Side-chain swaps in an antibody Fv against an AraC/XylS-type protein

The target was a bacterial HTH araC/xylS-type domain-containing protein.

Target sequence: MPMQHAVIGALPGGKLRRVMAYIQSNLHRELRLAELSAVVHMSPYHFARLFKRATGVSPYRFVVHRRMDASIALLTTSTSSISSIARAVGFKTASHFATTFRRLTGVTPSAYQAGRAGVANSRAATSSARHSA

Starting Fv, numbered sequentially along each chain: VH: DVQLQESGPSLVKPSQTLSLTCSVTGDSKTRGEWSWIRKFPGNRLEYMGYVFSGGVTKYNPSLKSRISITRDTSKNQYYLDLNSVTTEDTATYYCANLYFDYWGQGTLVTVSA VL: DIVLTQSPATLSVTPGNSVSLSCRASQSNLLYLHWYQQKSHESPRLLIKYVLESMSGIPSRFSGSGSGTDFTLSINSVETEDFGMYFCQQKYFLYATFGGGTKLEIK

Computed backbone of the complex, before any changes:
């Protein structure tokens, strides 16, 4: 029997919409692969493959990008601390949040929040900032 | 909620500076990102650039040497200046928020001698 | 930066028939692709965000699909009110670009 290239189907649009909505509603907490695959009644491995075919990225990267988009909205509208915003969008540490934000946007979260100066020079205000009341 | 309105001249001569104002009213004063977009006679849209309320700008590279987007947050107004215009800059100019769910009505600017 | 190529430039259709509008990105865009409709003498209107997510009030005959670099807006059973310009747009955090547009017109 000749070897044929299997055509792996993409995640059906209805299931994709369900898991995307689930992710959007639950960004603030840990989202495990098994949990996401259960939303659409699939094994984690099968889900991850079909999700990537449908979206172009792994479920993990998709979640990270949605978290970054949500963080931009919070940084735009509030003066909350960087660590508060990081937790609100589901990052365990402010350090990981800041590194990821800078990698994807080109600026630090603090520079972005402080009026979006948009340049690396504003990254000097880090680790030990304290405010007198 | 948020309303945007473009204003400025409808006719500009070649080599002059095109200057437009976007006035923003409603709930989103002083926060957010406001963009300028233009639509050419052939119906092509071009994203021109944006300004944050904090003054940071980003411009389309094709316009970088000619464009300036500025703001006056006390008036909640955002300004477009496009230098050294030619007839190819004839377009309908829009302001919009960064998420493009609020747009102005647009203003047609004709560049002709 | 990202270039969005829409095809065809013009699409003529008889009302009641279905159409597909194509948008191709020069780089993978991680589902930050959106679709806009612009009718004559109107401002653009957001139809679909994030490839798949219909805005409130958008008729169910509009749907989005695609992945990687290839994206499609589908209109099932085109109605006379659907004629006009359609644009894809990529907004990647702080950056946005528009495709060149597809004109949907009556055949």
């Amino acid at each position: 029997m000749p070897m044929q290239h299997a055509v792996i189907g993409a995640l059906p649009g209805g299931k994709l919409r369900r898991v995307m909505a689930y992710i959007q509603s639950n960004l603030h907490r840990e989202l495990r692969l098994a949990e996401l695959s259960a939303v659409v009644h699939m094994s984690p491995y099968h889900f991850a493959r079909l999700f990537k075919r449908a979206t172009g990225v792994s479920p993990y990267r998709f979640v990270v990008h949605r978290r970054m988009d949500a963080s931009i909205a919070l940084l735009t509208t509030s003066t909350s601390s960087i660590s508060s915003i990081a937790r609100a969008v589901g990052f365990k540490t402010a350090s990981h949040f800041a590194t990821t934000f800078r990698r994807l946007t080109g600026v630090t979260p603090s520079a972005y929040q402080a009026g979006r100066a948009g340049v690396a020079n504003s990254r000097a205000a880090t680790s030990s900032a304290r405010h007198s009341a | 909620d948020v309303q945007l309105q473009e204003s400025g001249p409808s006719l500009v001569k070649p080599s002059q500076t095109l200057s437009l104002t976007c006035s923003v009213t409603g709930d989103s004063k002083t926060r957010g990102e406001w963009s300028w977009i233009r639509k050419f006679p052939g119906n092509r849209l071009e994203y021109m650039g944006y300004v944050f309320s904090g003054g940071v700008t980003k411009y389309n590279p094709s316009l970088k040497s000619r464009i300036s987007i500025t703001r006056d947050t006390s008036k909640n107004q955002y300004y477009l200046d496009l230098n050294s215009v030619t007839t190819e800059d004839t377009a309908t100019y829009y302001c919009a928020n960064l998420y493009f769910d609020y747009w102005g009505q647009g203003t047609l600017v004709t560049v002709s001698a | 930066d990202i270039v969005l190529t829409q095809s065809p430039a013009t699409l003529s259709v008889t009302p009641g028939n279905s159409v597909s509008l194509s948008c191709r990105a020069s780089q993978s865009n991680l589902l930050y692709l959106h679709w806009y409709q612009q009718k004559s003498h109107e401002s653009p209107r957001l139809l679909i965000k994030y490839v798949l997510e219909s805005m409130s009030g958008i008729p169910s005959r509009f749907s989005g699909s695609g992945s990687g670099t290839d994206f499609t807006l589908s209109i099932n059973s085109v109605e006379t009110e659907d004629f006009g310009m359609y644009f894809c747009q990529q907004k990647y955090f702080l950056y946005a670009t528009f495709g060149g547009g597809t004109k949907l017109e009556i055949k």

Every structure and binding outcome here was predicted, and nothing was measured.

1. L:p.Tyr50Arg + L:p.Phe93Trp changed the light chain (L: and H: mark the binder's light and heavy chains; target residues have no prefix). L:Tyr50 had rested against Arg66 and hydrogen-bonded to Asp69, while L:Phe93 lay against Met68, Ile72, Leu104 and Thr105. The swaps likely made a looser binder than the starting design, which remained the incumbent. The variant could not be placed reliably, so its contacts offered no explanation.

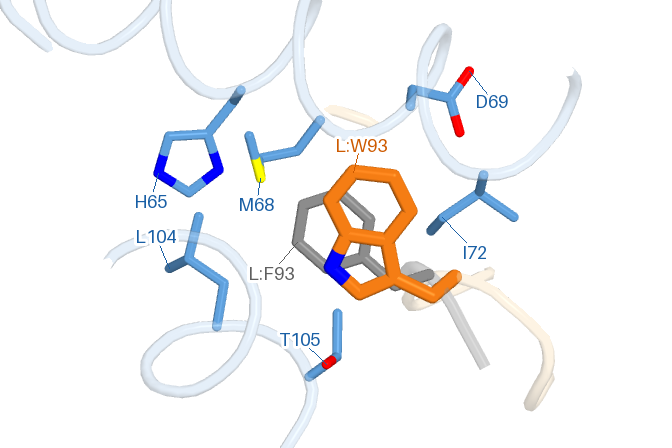
L:p.Phe93Trp is overlaid on the earlier pose, with the old side chain gray, the new one orange and target residues, including Met68, Ile72 and Leu104, blue. Dashes in these pictures mark polar contacts in a single prediction; the description keeps to bonds found in a majority of the models.

2. H:p.Phe52Asp + L:p.Leu31Trp replaced a ring touching Tyr112 and a leucine touching Thr55 and Phe62. If tested, the pair was expected to come out behind the incumbent. No trustworthy pose emerged, leaving the cause unknown.

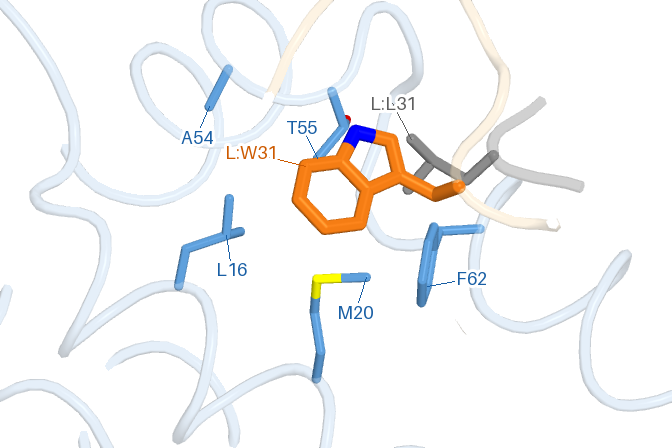
L:p.Leu31Trp is shown with Leu16, Met20, Thr55 and Phe62.

3. H:p.Tyr99Leu altered a CDR-H3 residue that only grazed Ile72 and Ala73. Of the two designs, the better predicted binder was the variant, which became the incumbent. The leucine made no consistent contact, but the pose moved. Removing a bulky ring may have let the Fv settle better.

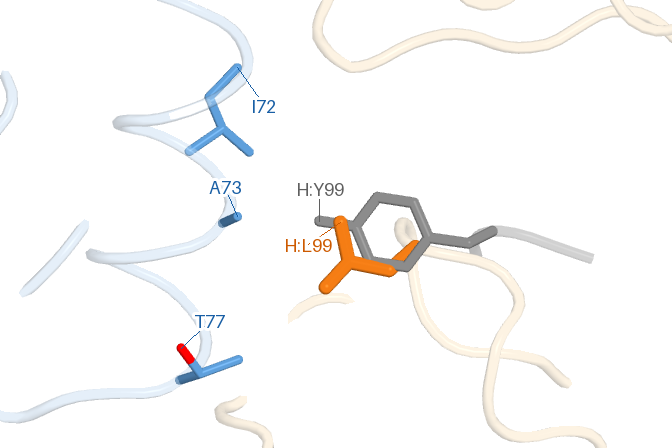
H:p.Tyr99Leu appears beside Ile72, Ala73 and Thr77.

4. H:p.Ser53Asn + L:p.Leu31Phe changed residues touching Gly115 and Thr55, respectively. The pair was predicted to make a tighter binder and was carried forward. H:Asn53 stayed against Gly115, while L:Phe31 reached Leu16, Met20, Ala54, Thr55 and Phe62. The ring plausibly suited this largely hydrophobic patch, though neither swap was tried alone.

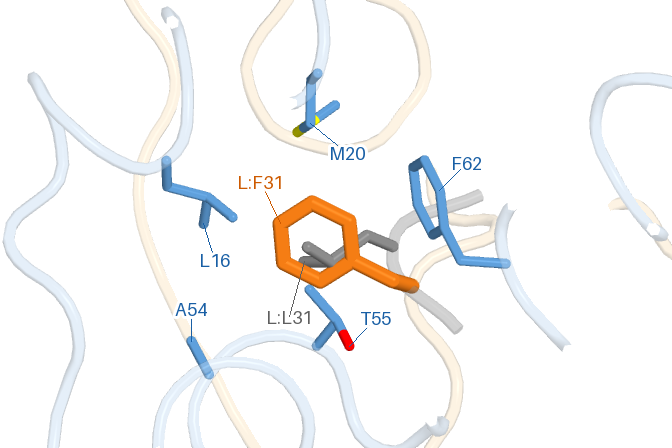
L:p.Leu31Phe is drawn with Leu16, Met20, Ala54, Thr55 and Phe62.

5. H:p.Thr30Ser trimmed a CDR-H1 residue with no lasting target contact. The variant was expected to test level with the incumbent, which stayed. In a shifted pose the serine merely brushed Thr76 and Arg116, suggesting that the lost methyl group mattered little.

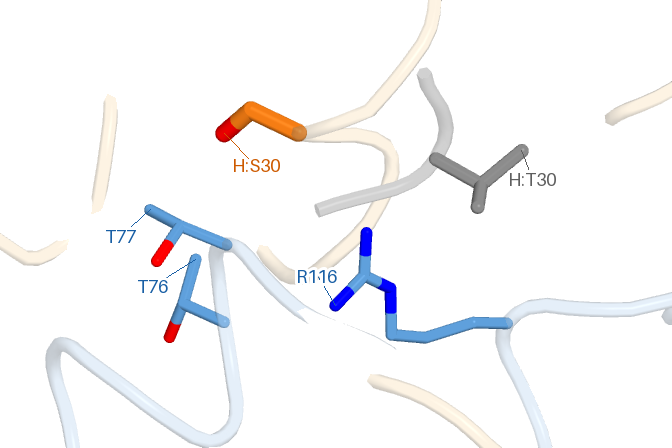
H:p.Thr30Ser is shown near Thr76 and Arg116, with the old binder overlaid on the new pose.

6. L:p.Leu30Phe + L:p.Tyr32Arg reworked CDR-L1, where the leucine had skimmed Thr55 and Gly56 and the tyrosine had leaned on His65. The better predicted binder was the variant, by a wide margin, and it took over. L:Phe30 packed against Val57, Arg61 and His65. L:Arg32 hydrogen-bonded to the side chain and backbone of His65 and formed a salt bridge with Asp69. As the pose moved, L:Gly68 gained a backbone hydrogen bond with Ala54, and L:Glu53 lost its salt bridge to Arg66. Fuller packing and the new charge pair probably outweighed that loss.

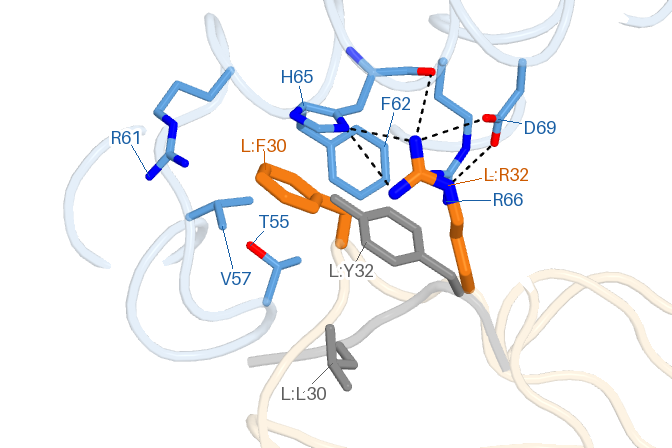
L:p.Leu30Phe + L:p.Tyr32Arg is shown with Val57, Arg61, His65 and Asp69.

7. L:p.Phe30Val + L:p.Arg32Lys + L:p.Tyr50Phe + L:p.Tyr92Leu changed both new residues, the tyrosine bonded to Asp69, and another that grazed His65 and Leu104. Together they likely made a far looser binder, and were dropped. L:Val30 hardly reached Thr55. L:Lys32 kept the salt bridge but not the His65 hydrogen bonds, L:Phe50 lacked the hydroxyl for Asp69, and L:Leu92 remained marginal. A positive charge alone apparently could not make up for lost packing and hydrogen bonds.

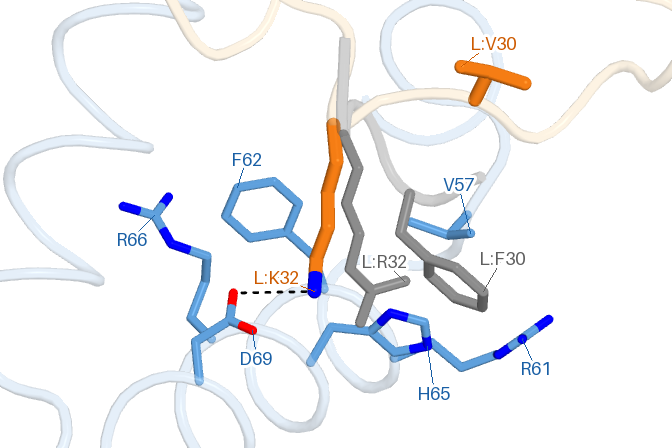
L:p.Phe30Val + L:p.Arg32Lys appears with Val57, Arg61, His65 and Asp69.

8. H:p.Lys29Gln + H:p.Glu33Tyr + H:p.Gly54Glu + L:p.Tyr50Gln spanned both chains. H:Lys29 had brushed Thr77, H:Glu33 had rested on Thr76, H:Gly54 had skimmed Gly115 and Val119, and L:Tyr50 had engaged Arg66 and Asp69. The set was expected to come out level with the incumbent and was not kept. H:Tyr33 added a hydrogen bond to the Tyr112 backbone, L:Gln50 lost the one to Asp69, and the other two stayed peripheral. Gains and losses may have cancelled.

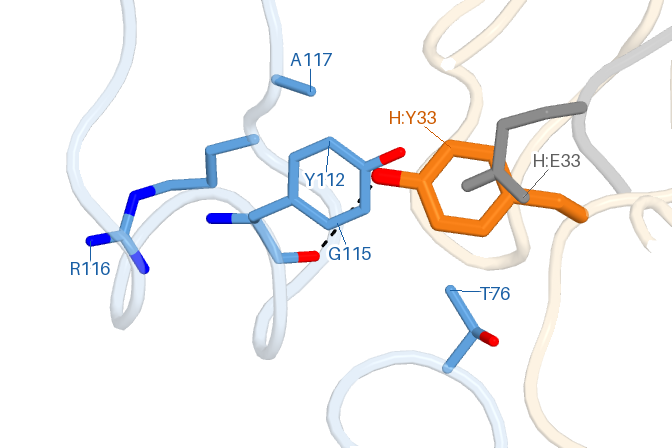
H:p.Glu33Tyr is drawn with Thr76, Tyr112 and Gly115.

9. H:p.Arg31Glu + L:p.Phe93Thr replaced an arginine lightly touching Thr76, Thr77 and Arg116, and the ring against Met68, Ile72, Leu104 and Thr105. Of the two designs, the better modelled binder was the incumbent. H:Glu31 found no stable partner, and L:Thr93 retained only Thr105. Threonine was probably too small and polar for that patch, although the charge reversal may also have contributed.

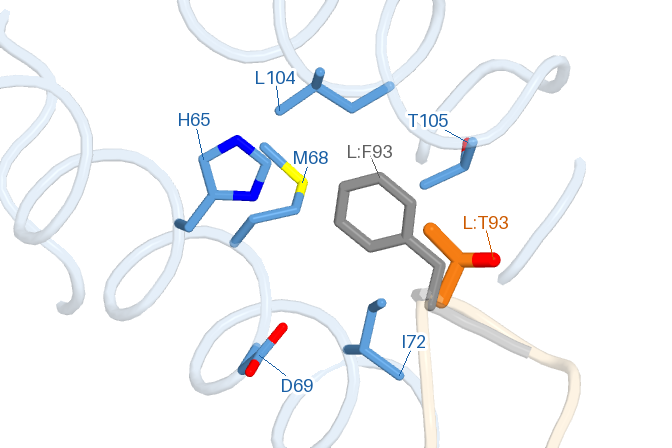
L:p.Phe93Thr is shown with Met68, Ile72, Leu104 and Thr105.

10. L:p.Leu52Lys changed a CDR-L2 leucine that nestled against Leu16, Arg17 and Met20, its backbone hydrogen-bonded to Arg17. The swap was predicted to make a much looser binder than the incumbent. Those contacts disappeared, and the lysine's positive charge sat close to Arg17. Repulsion and lost hydrophobic packing were the likely causes, with no other swap to share the blame.

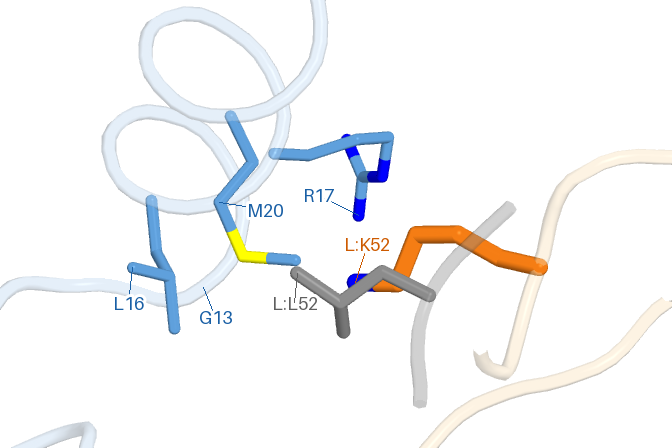
L:p.Leu52Lys appears beside Leu16, Arg17 and Met20.

11. H:p.Lys29Ile + H:p.Thr30Ser + H:p.Val56Leu + L:p.Leu94His altered lightly engaged positions. H:Lys29 had grazed Thr77, H:Thr30 and H:Val56 had lacked steady partners, and L:Leu94 had touched Ile72. The variant was expected to test ahead of the incumbent and replaced it. L:His94 hydrogen-bonded to Thr76 and Tyr112, H:Leu56 met Ala117, and H:Ile29 and H:Ser30 made no lasting contact. In the shifted pose, H:Arg31 bonded to the backbones of Leu75, Thr76 and Ser78. This polar network may explain the gain, but no single swap could be credited.

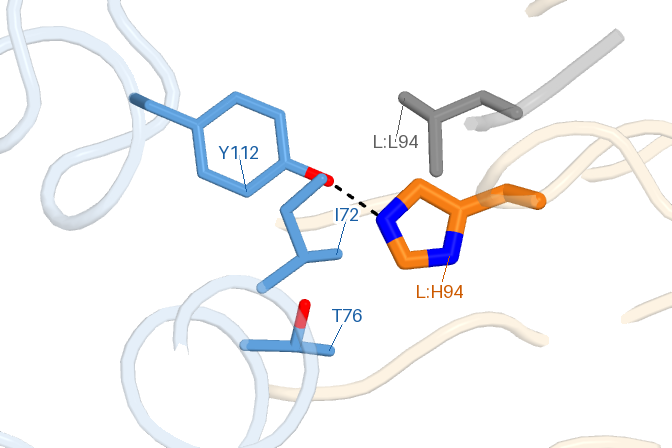
L:p.Leu94His is drawn with Ile72, Thr76 and Tyr112.

12. L:p.Phe31Leu + L:p.Tyr92Gly removed one ring lying against Leu16, Met20, Thr55 and Phe62, and another with no regular contact. Neither design was the better predicted binder, so the incumbent stayed. L:Leu31 held all those partners except Leu16, and L:Gly92 remained unengaged. Leucine seemed adequate here, a reason not to credit the fourth trial to phenylalanine alone.

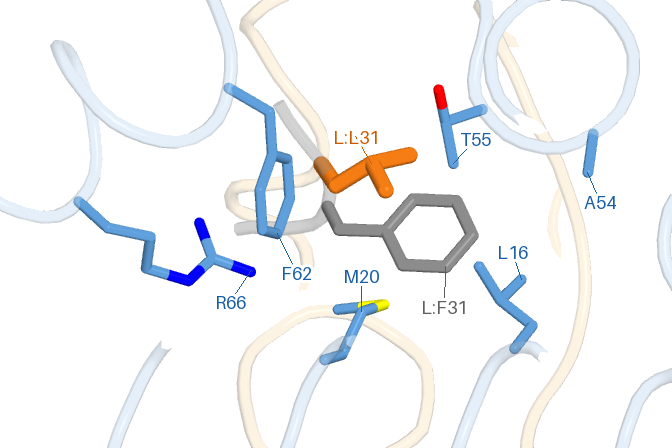
L:p.Phe31Leu is shown with Leu16, Met20, Thr55 and Phe62.

13. H:p.Lys58Ile + L:p.Arg32Tyr replaced a lysine resting on Ala120 and the arginine bonded to His65 and Asp69. The pair likely made a far looser binder than the incumbent. H:Ile58 only brushed Asn121. L:Tyr32 still hydrogen-bonded to His65 but could not form the salt bridge, and L:Phe31 slid off Met20 and Thr55. Losing the charge pair was a plausible cause, though not an isolated one.

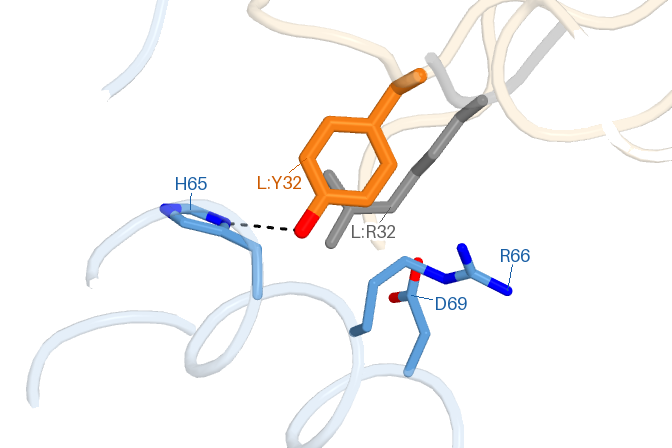
L:p.Arg32Tyr appears with His65, Arg66 and Asp69.

14. L:p.Phe30Asn + L:p.Phe31Gln put amides in place of rings that had covered Val57, Arg61 and His65, and Leu16, Met20, Thr55 and Phe62, respectively. If tested, the variant was expected to trail the incumbent. L:Asn30 hydrogen-bonded to His65 and Ser128 but left Val57 and Arg61, while L:Gln31 kept only Thr55 and Phe62. The new hydrogen bonds apparently did not repay the lost nonpolar contact.

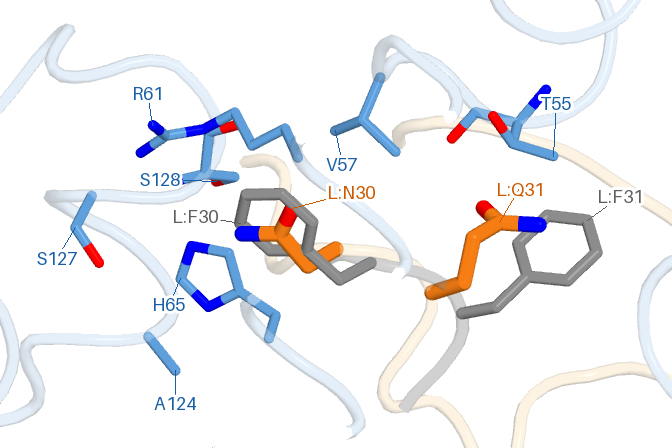
L:p.Phe30Asn + L:p.Phe31Gln is drawn with Thr55, Val57, His65 and Ser128.

15. H:p.Phe100Gln + L:p.Phe93Leu exchanged a ring on Thr77 and another that by now touched Ile72, Thr105 and Val119. The predictions favored neither design, and the incumbent was retained. H:Gln100 lost steady contact, while L:Leu93 kept the same partners, suggesting that this CDR-L3 position needed hydrophobic bulk more than aromaticity.

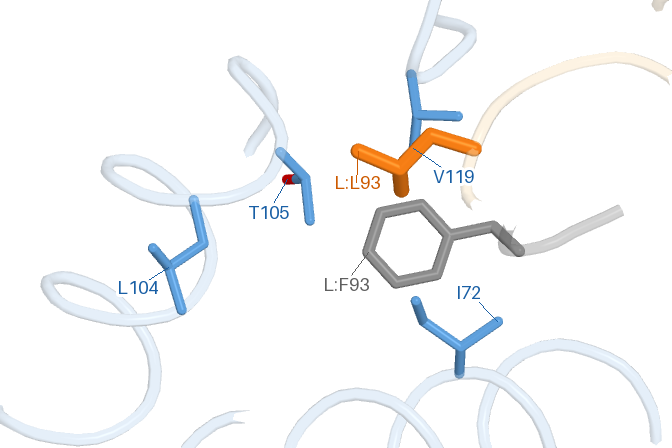
L:p.Phe93Leu is shown with Ile72, Thr105 and Val119, with the old binder overlaid on the new pose.

The best design overall came from trial 11 and was predicted to bind far better than the start, with a confidently modelled interface. It carried H:p.Lys29Ile + H:p.Thr30Ser + H:p.Ser53Asn + H:p.Val56Leu + H:p.Tyr99Leu + L:p.Leu30Phe + L:p.Leu31Phe + L:p.Tyr32Arg + L:p.Leu94His.

Final sequence: VH: DVQLQESGPSLVKPSQTLSLTCSVTGDSISRGEWSWIRKFPGNRLEYMGYVFNGGLTKYNPSLKSRISITRDTSKNQYYLDLNSVTTEDTATYYCANLLFDYWGQGTLVTVSA VL: DIVLTQSPATLSVTPGNSVSLSCRASQSNFFRLHWYQQKSHESPRLLIKYVLESMSGIPSRFSGSGSGTDFTLSINSVETEDFGMYFCQQKYFHYATFGGGTKLEIK

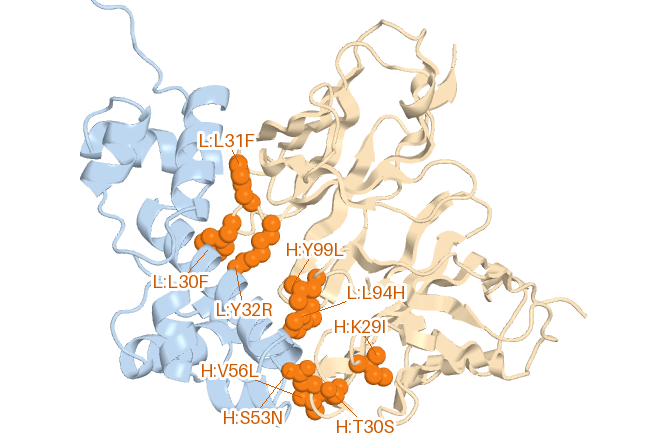
The final complex is shown with the target pale blue, the binder pale orange and side chains that differ from the start as orange spheres.

Against this target, the predictions favored hydrophobic light-chain contacts around a well-placed positive charge. That meant a ring at L:30 against Val57, Arg61 and His65, phenylalanine or leucine at L:31 and L:93, leucine at L:52 against Leu16, Arg17 and Met20, and arginine at L:32 to engage both His65 and Asp69. Around Thr76 they favored hydrogen bonding, supplied by L:His94 and by H:Arg31 and H:Asn53 reaching the target's backbone.

The clearest thing to avoid was a positive charge at L:52, beside Arg17. Designs with small or polar residues at L:30, L:31 or L:93, or with L:Arg32 replaced, also fared worse in the predictions, as did those with tryptophan at L:31 or L:93. Those lessons came from combined swaps and are less certain.